# Side-chain changes in a minibinder against Prevotellaceae ACR

The target is ACR (COG1399) from Prevotellaceae, possibly a single domain of it.

Target sequence: MCGLETFKIDLKSLKEGGNTLIFRLDNDYFKAIETSDIRGGDVHVNMSIHRSEDVFTCNFRLEGTVIIPCTLCLEDMEQRIVSDRQLLVKFGTEDLEDDELITVDKHEGILDVAWLIYEFVALEIPIKHVHDRGKCNPTMVEMMERFTTHRAKESHQTKTIDPRWSELEKLKTIIKD

Starting design: SNPMIKQKARYLRQLVKRLIKLMENSKGTEDDREKALLALELIIRFAKSVIREMKKNGMDPSKAERILAVSQKLYVLVA

Backbone model:
């Protein structure tokens, strides 16, 4: 509730030229987002906004750590986050939809970056994320080290009559609409 | 309509696009499977959030509901 209001930016109040906003993603932020893949953290965000009339060029610098479950032992681990992102925002009508450009209604003039920043953090998490050597569950580490005699490459998936591809095609259809 | 909820819906669409690309490029490794499961978990949780907010604001959640249903089924198939 209160933790996400600071992420709503009144674009109308920004001065022509340079503006700088600072955010901190703490445990309250990650709880307030309610998607909770990330269990907590301490991430500092520097948002540099260059305004030219009704166009806003936003550069985000994220730096810090998040708490996520280890892919191997499922216990919490710290994951370092360093990211630079750019976002183009402009005042305009809401009828236009463009994944590369965010259009904000000029009369309201509010950009909510809480969800944008969450996505930037989530995208920086390696798909396979594990504790530093020696900090995982020791039984799991020992098992992996003792049973590494063969790491044969996976054979190619068969795609004939595979229900996973049928469901994937449904997703493709839904997002095209 | 609520422009902030529309922004959230765009993020959900982006997550789905990433899953599609990840699965289409998959070579069937354990790493590829883990990546798909993590992406699906994020989609499922975010879709639930979008649906809840759309319902509270009188917006039509049917597209997000379809994404959720297909993603949940796909999660079971991939796991």
């Amino acid at each position: 509730m209160c933790g996400l209001e600071t992420f709503k930016i009144d674009l109308k109040s920004l001065k022509e030229g340079g503006n700088t906003l600072i955010f901190r993603l703490d445990n309250d932020y990650f709880k307030a987002i309610e998607t909770s893949d990330i269990r907590g953290g301490d991430v500092h965000v520097n948002m540099s906004i260059h305004r030219s009339e009704d166009v806003f060029t936003c550069n985000f610098r994220l730096e810090g750590t998040v708490i996520i479950p280890c892919t191997l032992c499922l216990e919490d681990m710290e994951q370092r986050i360093v990211s630079d992102r750019q976002l183009l925002v402009k005042f305009g009508t809401e009828d236009l939809e463009d994944d590369e450009l965010i259009t904000v209604d000029k009369h309201e003039g509010i950009l909510d970056v809480a969800w944008l920043i969450y996505e930037f953090v989530a995208l920086e998490i390696p798909i396979k994320h594990v504790h530093d050597r020696g900090k995982c569950n020791p039984t799991m580490v020992e098992m992996m080290e003792r049973f590494t005699t063969h790491r044969a490459k996976e054979s190619h998936q068969t795609k004939t009559i595979d229900p996973r591809w049928s469901e994937l095609e449904k997703l493709k259809t839904i997002i095209k609409d | 309509s609520n422009p902030m909820i529309k922004q959230k819906a765009r993020y959900l669409r982006q997550l789905v696009k990433r899953l599609i690309k990840l699965m289409e490029n998959s070579k069937g490794t354990e790493d590829d499977r883990e990546k798909a499961l993590l992406a699906l978990e994020l989609i499922i949780r975010f879709a639930k959030s979008v649906i809840r907010e759309m319902k509270k604001n009188g917006m039509d959640p049917s597209k997000a509901e379809r994404i959720l249903a297909v993603s949940q089924k796909l999660y079971v198939l991939v796991a």

The starting design, a 79-residue helical minibinder, has no reliable placement on the target. Structures and effects alike are computed by a prediction model, not measured. Each step changes the reference, the best design so far, and is compared with it.

## Step 1

With Leu40Ala and Lys63Leu, the reference is predicted to be outperformed as a binder. On helix 3, Leu63 replaces a charge with a hydrophobic group that rests against target Ile174. Ala40, on helix 2, has no lasting contact. The leucine is a plausible contributor, but neither change is tested alone. Both carry forward.

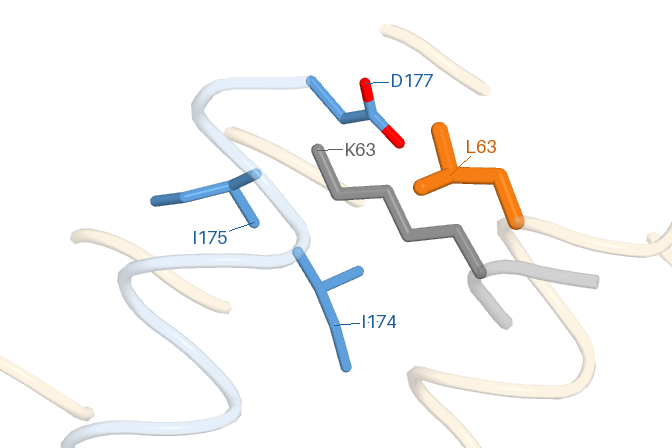
Lys63Leu, old side chain gray and new orange, with target Ile174, Ile175 and Asp177 in blue. Here and below, any dashes link polar atoms that lie close in one sampled model; the text goes by what most predictions agree on, which may be fewer bonds.

## Step 2

With Arg45Tyr, predicted affinity increases greatly. On helix 2, Arg45 touches and hydrogen-bonds to target Ser36, whereas the tyrosine has no steady partner. The binder shifts: helix 1 leaves target Glu108 and Ile110, and its Lys6, Gln7 and Lys8 meet target Asp95, Leu116 and Trp115, respectively. The gain probably reflects this repositioning. The variant becomes the reference.

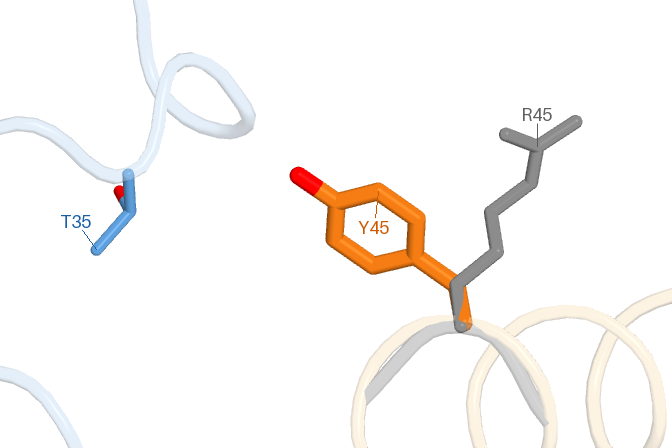
Arg45Tyr near target Thr35, with the old binder laid onto the new pose.

## Step 3

Modelled binding with Val16Ile and Arg33Asn worsens sharply, leaving no dependable pose. Val16, on helix 1, fits against target Leu171 and Ile175, while Arg33, on helix 2, has no stable contact. An extra methyl may crowd a snug site, though an indirect effect of Asn33 is also possible.

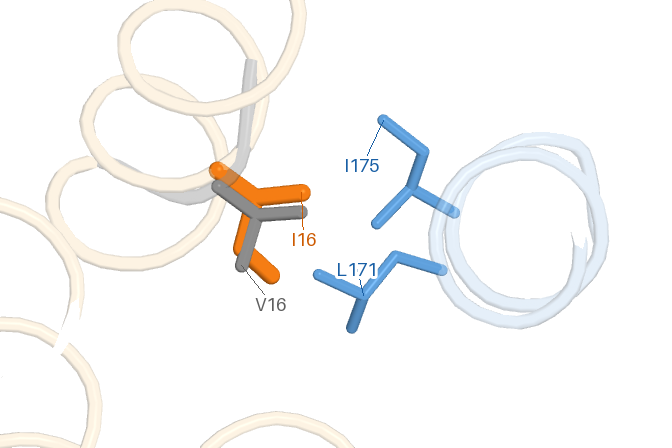
Val16Ile, laid onto the earlier pose, with target Leu171 and Ile175.

## Step 4

Arg18Pro with Glu30Ser gives a large predicted affinity loss, and the placement becomes uncertain. Arg18 hydrogen-bonds to the target backbone at Leu123 and Ile125 and leans on Ile127; Glu30, on helix 2, only grazes target His150. Proline cannot supply those bonds and may distort helix 1, making it the likelier cause.

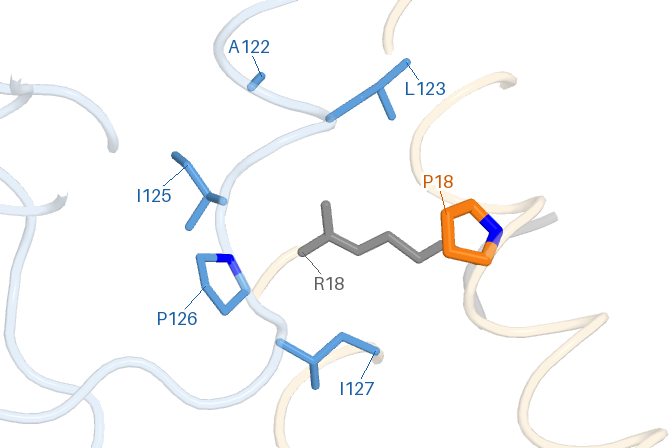
Arg18Pro with target Leu123, Ile125 and Ile127.

## Step 5

The Leu77Phe variant's engagement with the target is expected to remain steady. On helix 3, the ring keeps leucine's contacts with target Pro163 and Arg164 and adds Glu167. Binder Arg66 gains a salt bridge to target Asp177, but binder Leu74 loses target Leu168 and Leu171. These shifts may cancel, and the reference stays.

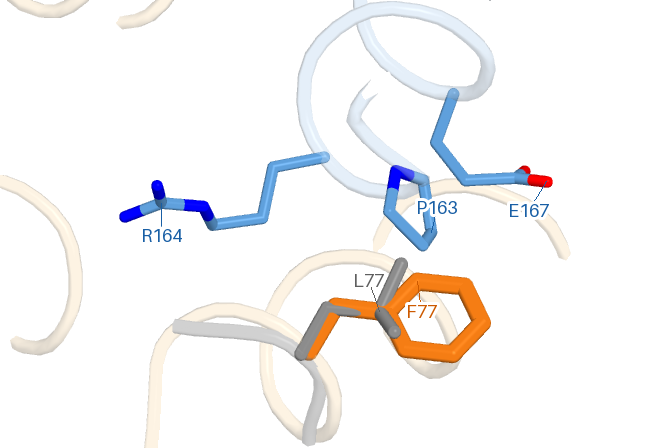
Leu77Phe with target Pro163, Arg164 and Glu167.

## Step 6

If Leu22Tyr and Ile67Tyr go ahead, the reference is predicted to be much the better binder. Leu22 (helix 1) meets target Ile127, and Ile67 (helix 3) meets target Ile174. The variant has no convincing pose, perhaps because a bulkier, more polar tyrosine fits poorly at one or both aliphatic patches.

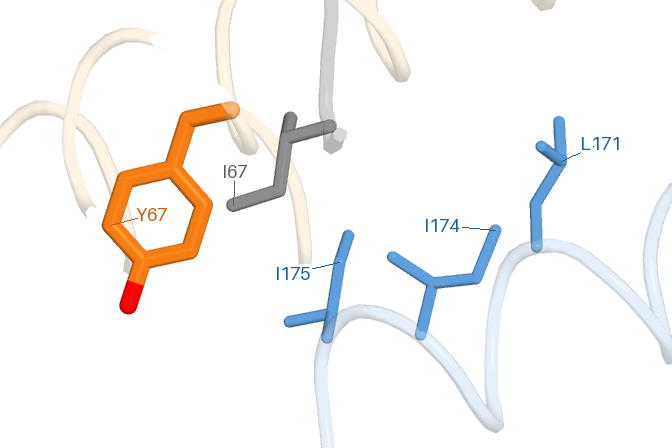
Ile67Tyr with target Leu171, Ile174 and Ile175.

## Step 7

With Lys8Glu, computed affinity decreases steeply, and no reliable pose remains. Lys8, on helix 1, lies against target Trp115. Lysine's long chain and positive charge can both suit an aromatic ring, so the shorter, negative glutamate is presumably a poor partner.

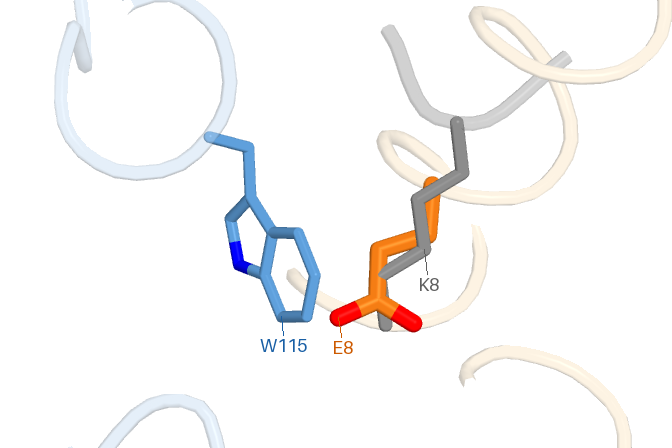
Lys8Glu with target Trp115.

## Step 8

Predicted binding with Ile20Val and Leu74Phe holds. On helix 1, Val20 keeps target Leu168 and Lys172 but loses Leu171. On helix 3, Phe74 keeps target Arg164 and Glu167 but loses both leucines. A new salt bridge from binder Arg66 to target Asp177 may compensate. Neither change is kept.

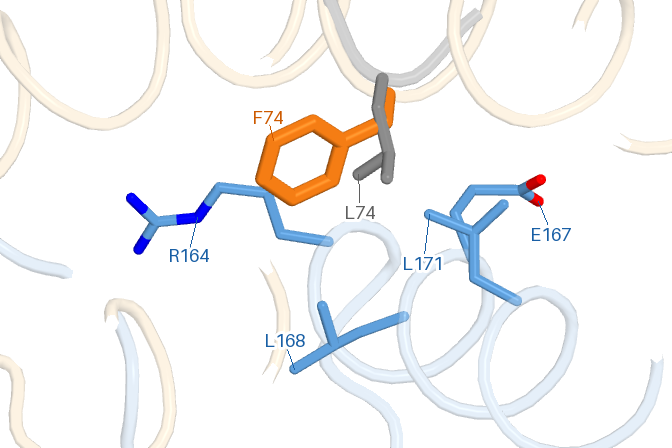
Leu74Phe with target Arg164, Glu167, Leu168 and Leu171.

## Step 9

Arg13Pro with Phe46Ile brings a heavy loss of predicted affinity and no trustworthy placement. Arg13 forms salt bridges with target Glu97 and Asp99, and Phe46, on helix 2, sits against target Trp115. The lost charge, a proline within helix 1 and the missing ring could each contribute.

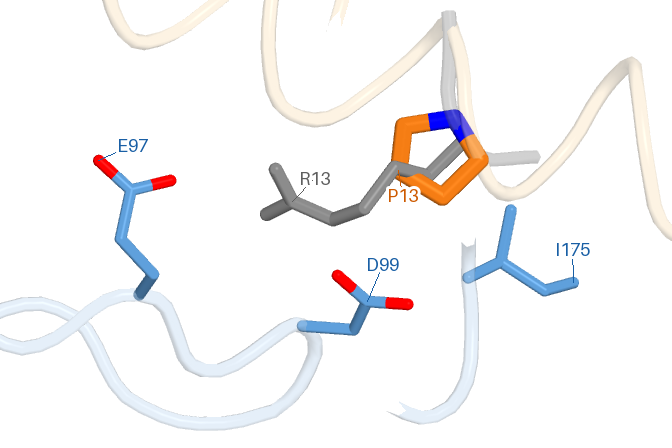
Arg13Pro, laid onto the earlier pose, with target Glu97 and Asp99.

## Step 10

With Gln7Met and Ala39Ser, modelled engagement intensifies greatly. On helix 1, Gln7 hydrogen-bonds to the backbone of target Asp112 and touches Trp115 and Leu116; Met7 instead nestles against target Ile102 and Leu116. On helix 2, Ser39 only brushes target Ile127, where alanine packs.

Binder Arg10 gains packing with target Leu116 and Glu119, and binder Tyr11 with target Tyr118, while binder Arg18, Leu22 and Leu74 shed contacts. Methionine plausibly suits its hydrophobic surroundings better, although its effect is not isolated. Both changes enter the reference.

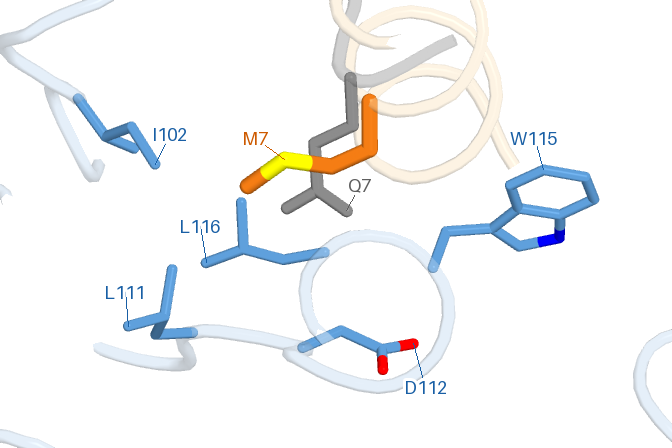
Gln7Met with target Ile102, Asp112, Trp115 and Leu116.

## Step 11

Against Arg18Val with Ile20Asp, the reference is expected to be by far the better binder. Arg18 touches target Ile127, and Ile20 sits among target Leu168, Leu171, Lys172 and Ile175. The variant cannot be placed with confidence. Burying a carboxylate in that largely nonpolar patch is probably costly, and shortening residue 18 may add to the cost.

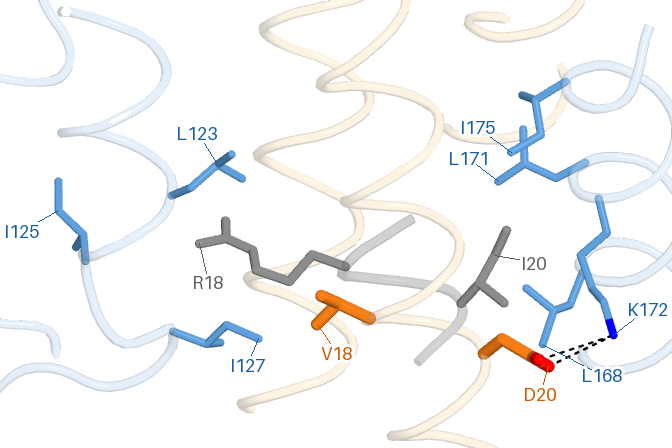
Ile20Asp and Arg18Val with target Ile127, Leu168, Leu171, Lys172 and Ile175.

## Step 12

With Ile20Trp and Lys35Ile, predicted affinity falls sharply. Trp20 reaches target Trp165 and Glu169 but gives up Leu171 and Ile175. On helix 2, Ile35 retains target Ile127 and loses Lys128. Binder Met7 and Arg10 also lose packing on target Leu116, suggesting that the large ring may unseat helix 1.

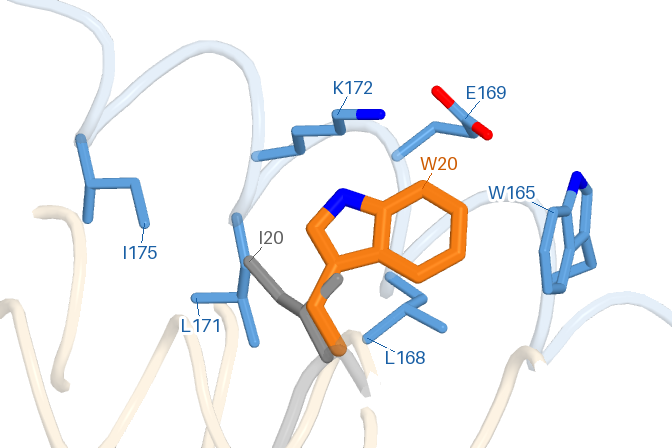
Ile20Trp with target Trp165, Leu168, Glu169, Leu171 and Ile175.

## Step 13

Val70Ala with Val78Ile gives about the same predicted affinity. Ala70 keeps target Leu171 while losing Glu167 and Lys170, and Ile78 only skims target Arg164, where valine packs. These helix 3 contacts appear to have some slack. The reference is unchanged.

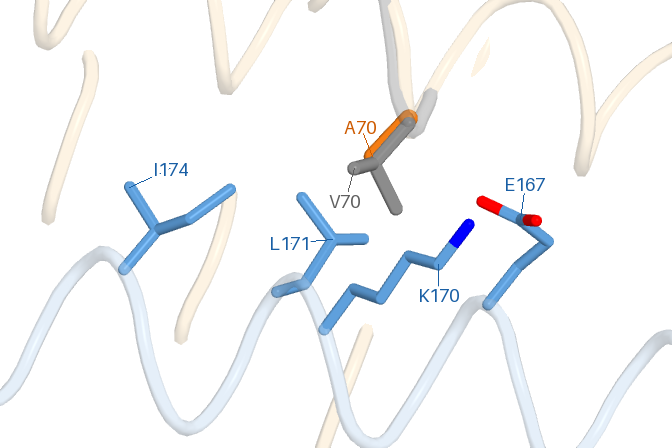
Val70Ala with target Glu167, Lys170 and Leu171.

## Step 14

With Gln14Arg and Glu34Gln, engagement is predicted to fade. On helix 1, Arg14 trades a hydrogen bond to target Asp99 for salt bridges with Glu100 and Glu119, but approaches the like-charged target Arg85. On helix 2, Gln34 reduces a salt bridge with target Lys128 to a hydrogen bond. Binder Met7 and Arg10 lose some packing too. Together, these costs seem to outweigh the new bridges.

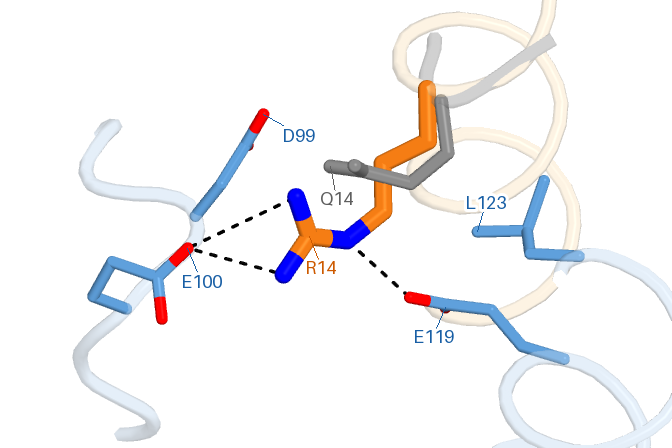
Gln14Arg with target Asp99, Glu100, Glu119 and Leu123.

## Step 15

If Arg10Lys goes ahead, the reference is predicted to bind far better than the variant. Arg10 hydrogen-bonds to the backbone of target Asp99, lies along Leu116 and forms a salt bridge with Glu119. Lysine keeps the charge yet yields no dependable pose, suggesting that arginine's reach and multiple hydrogen-bond donors matter.

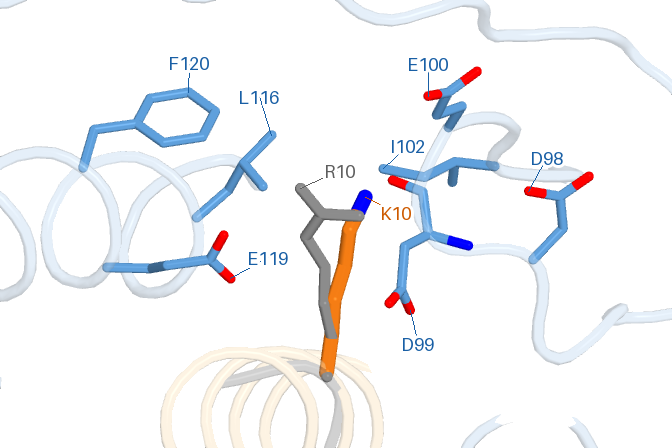
Arg10Lys, laid onto the earlier pose, with target Asp99, Leu116 and Glu119.

## Step 16

With Tyr11Asn and Ile20Gln, computed affinity decreases greatly, and the pose becomes uncertain. Tyr11 spans target Trp115, Tyr118, Glu119, Ala122 and Leu123, while Ile20 covers the patch around target Leu171. Polar amides probably replace these broad contacts poorly, though their shares cannot be separated.

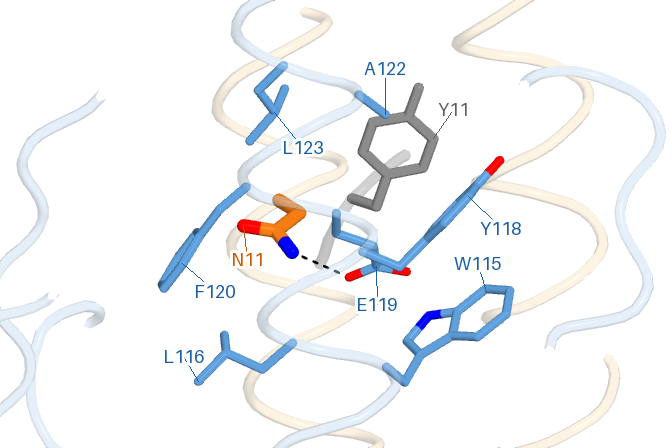
Tyr11Asn with target Trp115, Tyr118, Glu119, Ala122 and Leu123.

## The final design and what the target wants

The best design comes from step 10 and carries Gln7Met, Ala39Ser, Leu40Ala, Arg45Tyr and Lys63Leu. Its interface is confidently modelled, and it is predicted to bind far better than the start.

Final sequence: SNPMIKMKARYLRQLVKRLIKLMENSKGTEDDREKALLSAELIIYFAKSVIREMKKNGMDPSLAERILAVSQKLYVLVA

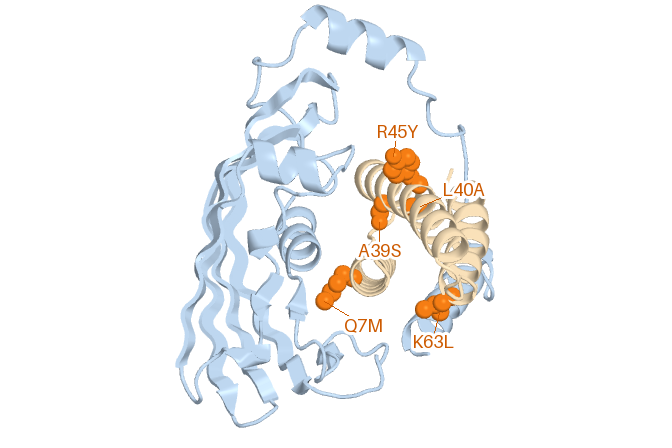
The final complex, target pale blue and binder pale orange, with side chains that differ from the start as orange spheres.

The predictions favor an interface carried mainly by binder helix 1. Single changes support Lys8 against target Trp115, Arg10 beside target Asp99 and Glu119, and, on helix 2, tyrosine over arginine at 45, apparently through the pose.

Paired changes give more tentative support to hydrophobic Met7, aromatic Tyr11 and compact aliphatic residues at binder positions 16, 20, 63 and 67, facing the target helix around Leu171 and Ile174. They also favor complementary charges: binder Arg13 at the target's acidic loop, and binder Glu34 at target Lys128.

Binder positions 70, 74, 77 and 78 tolerate the nonpolar swaps tried, without gain. The predictions argue against glutamate at 8 and lysine at 10 and, less directly, against prolines in helix 1 and polar or oversized side chains at 20.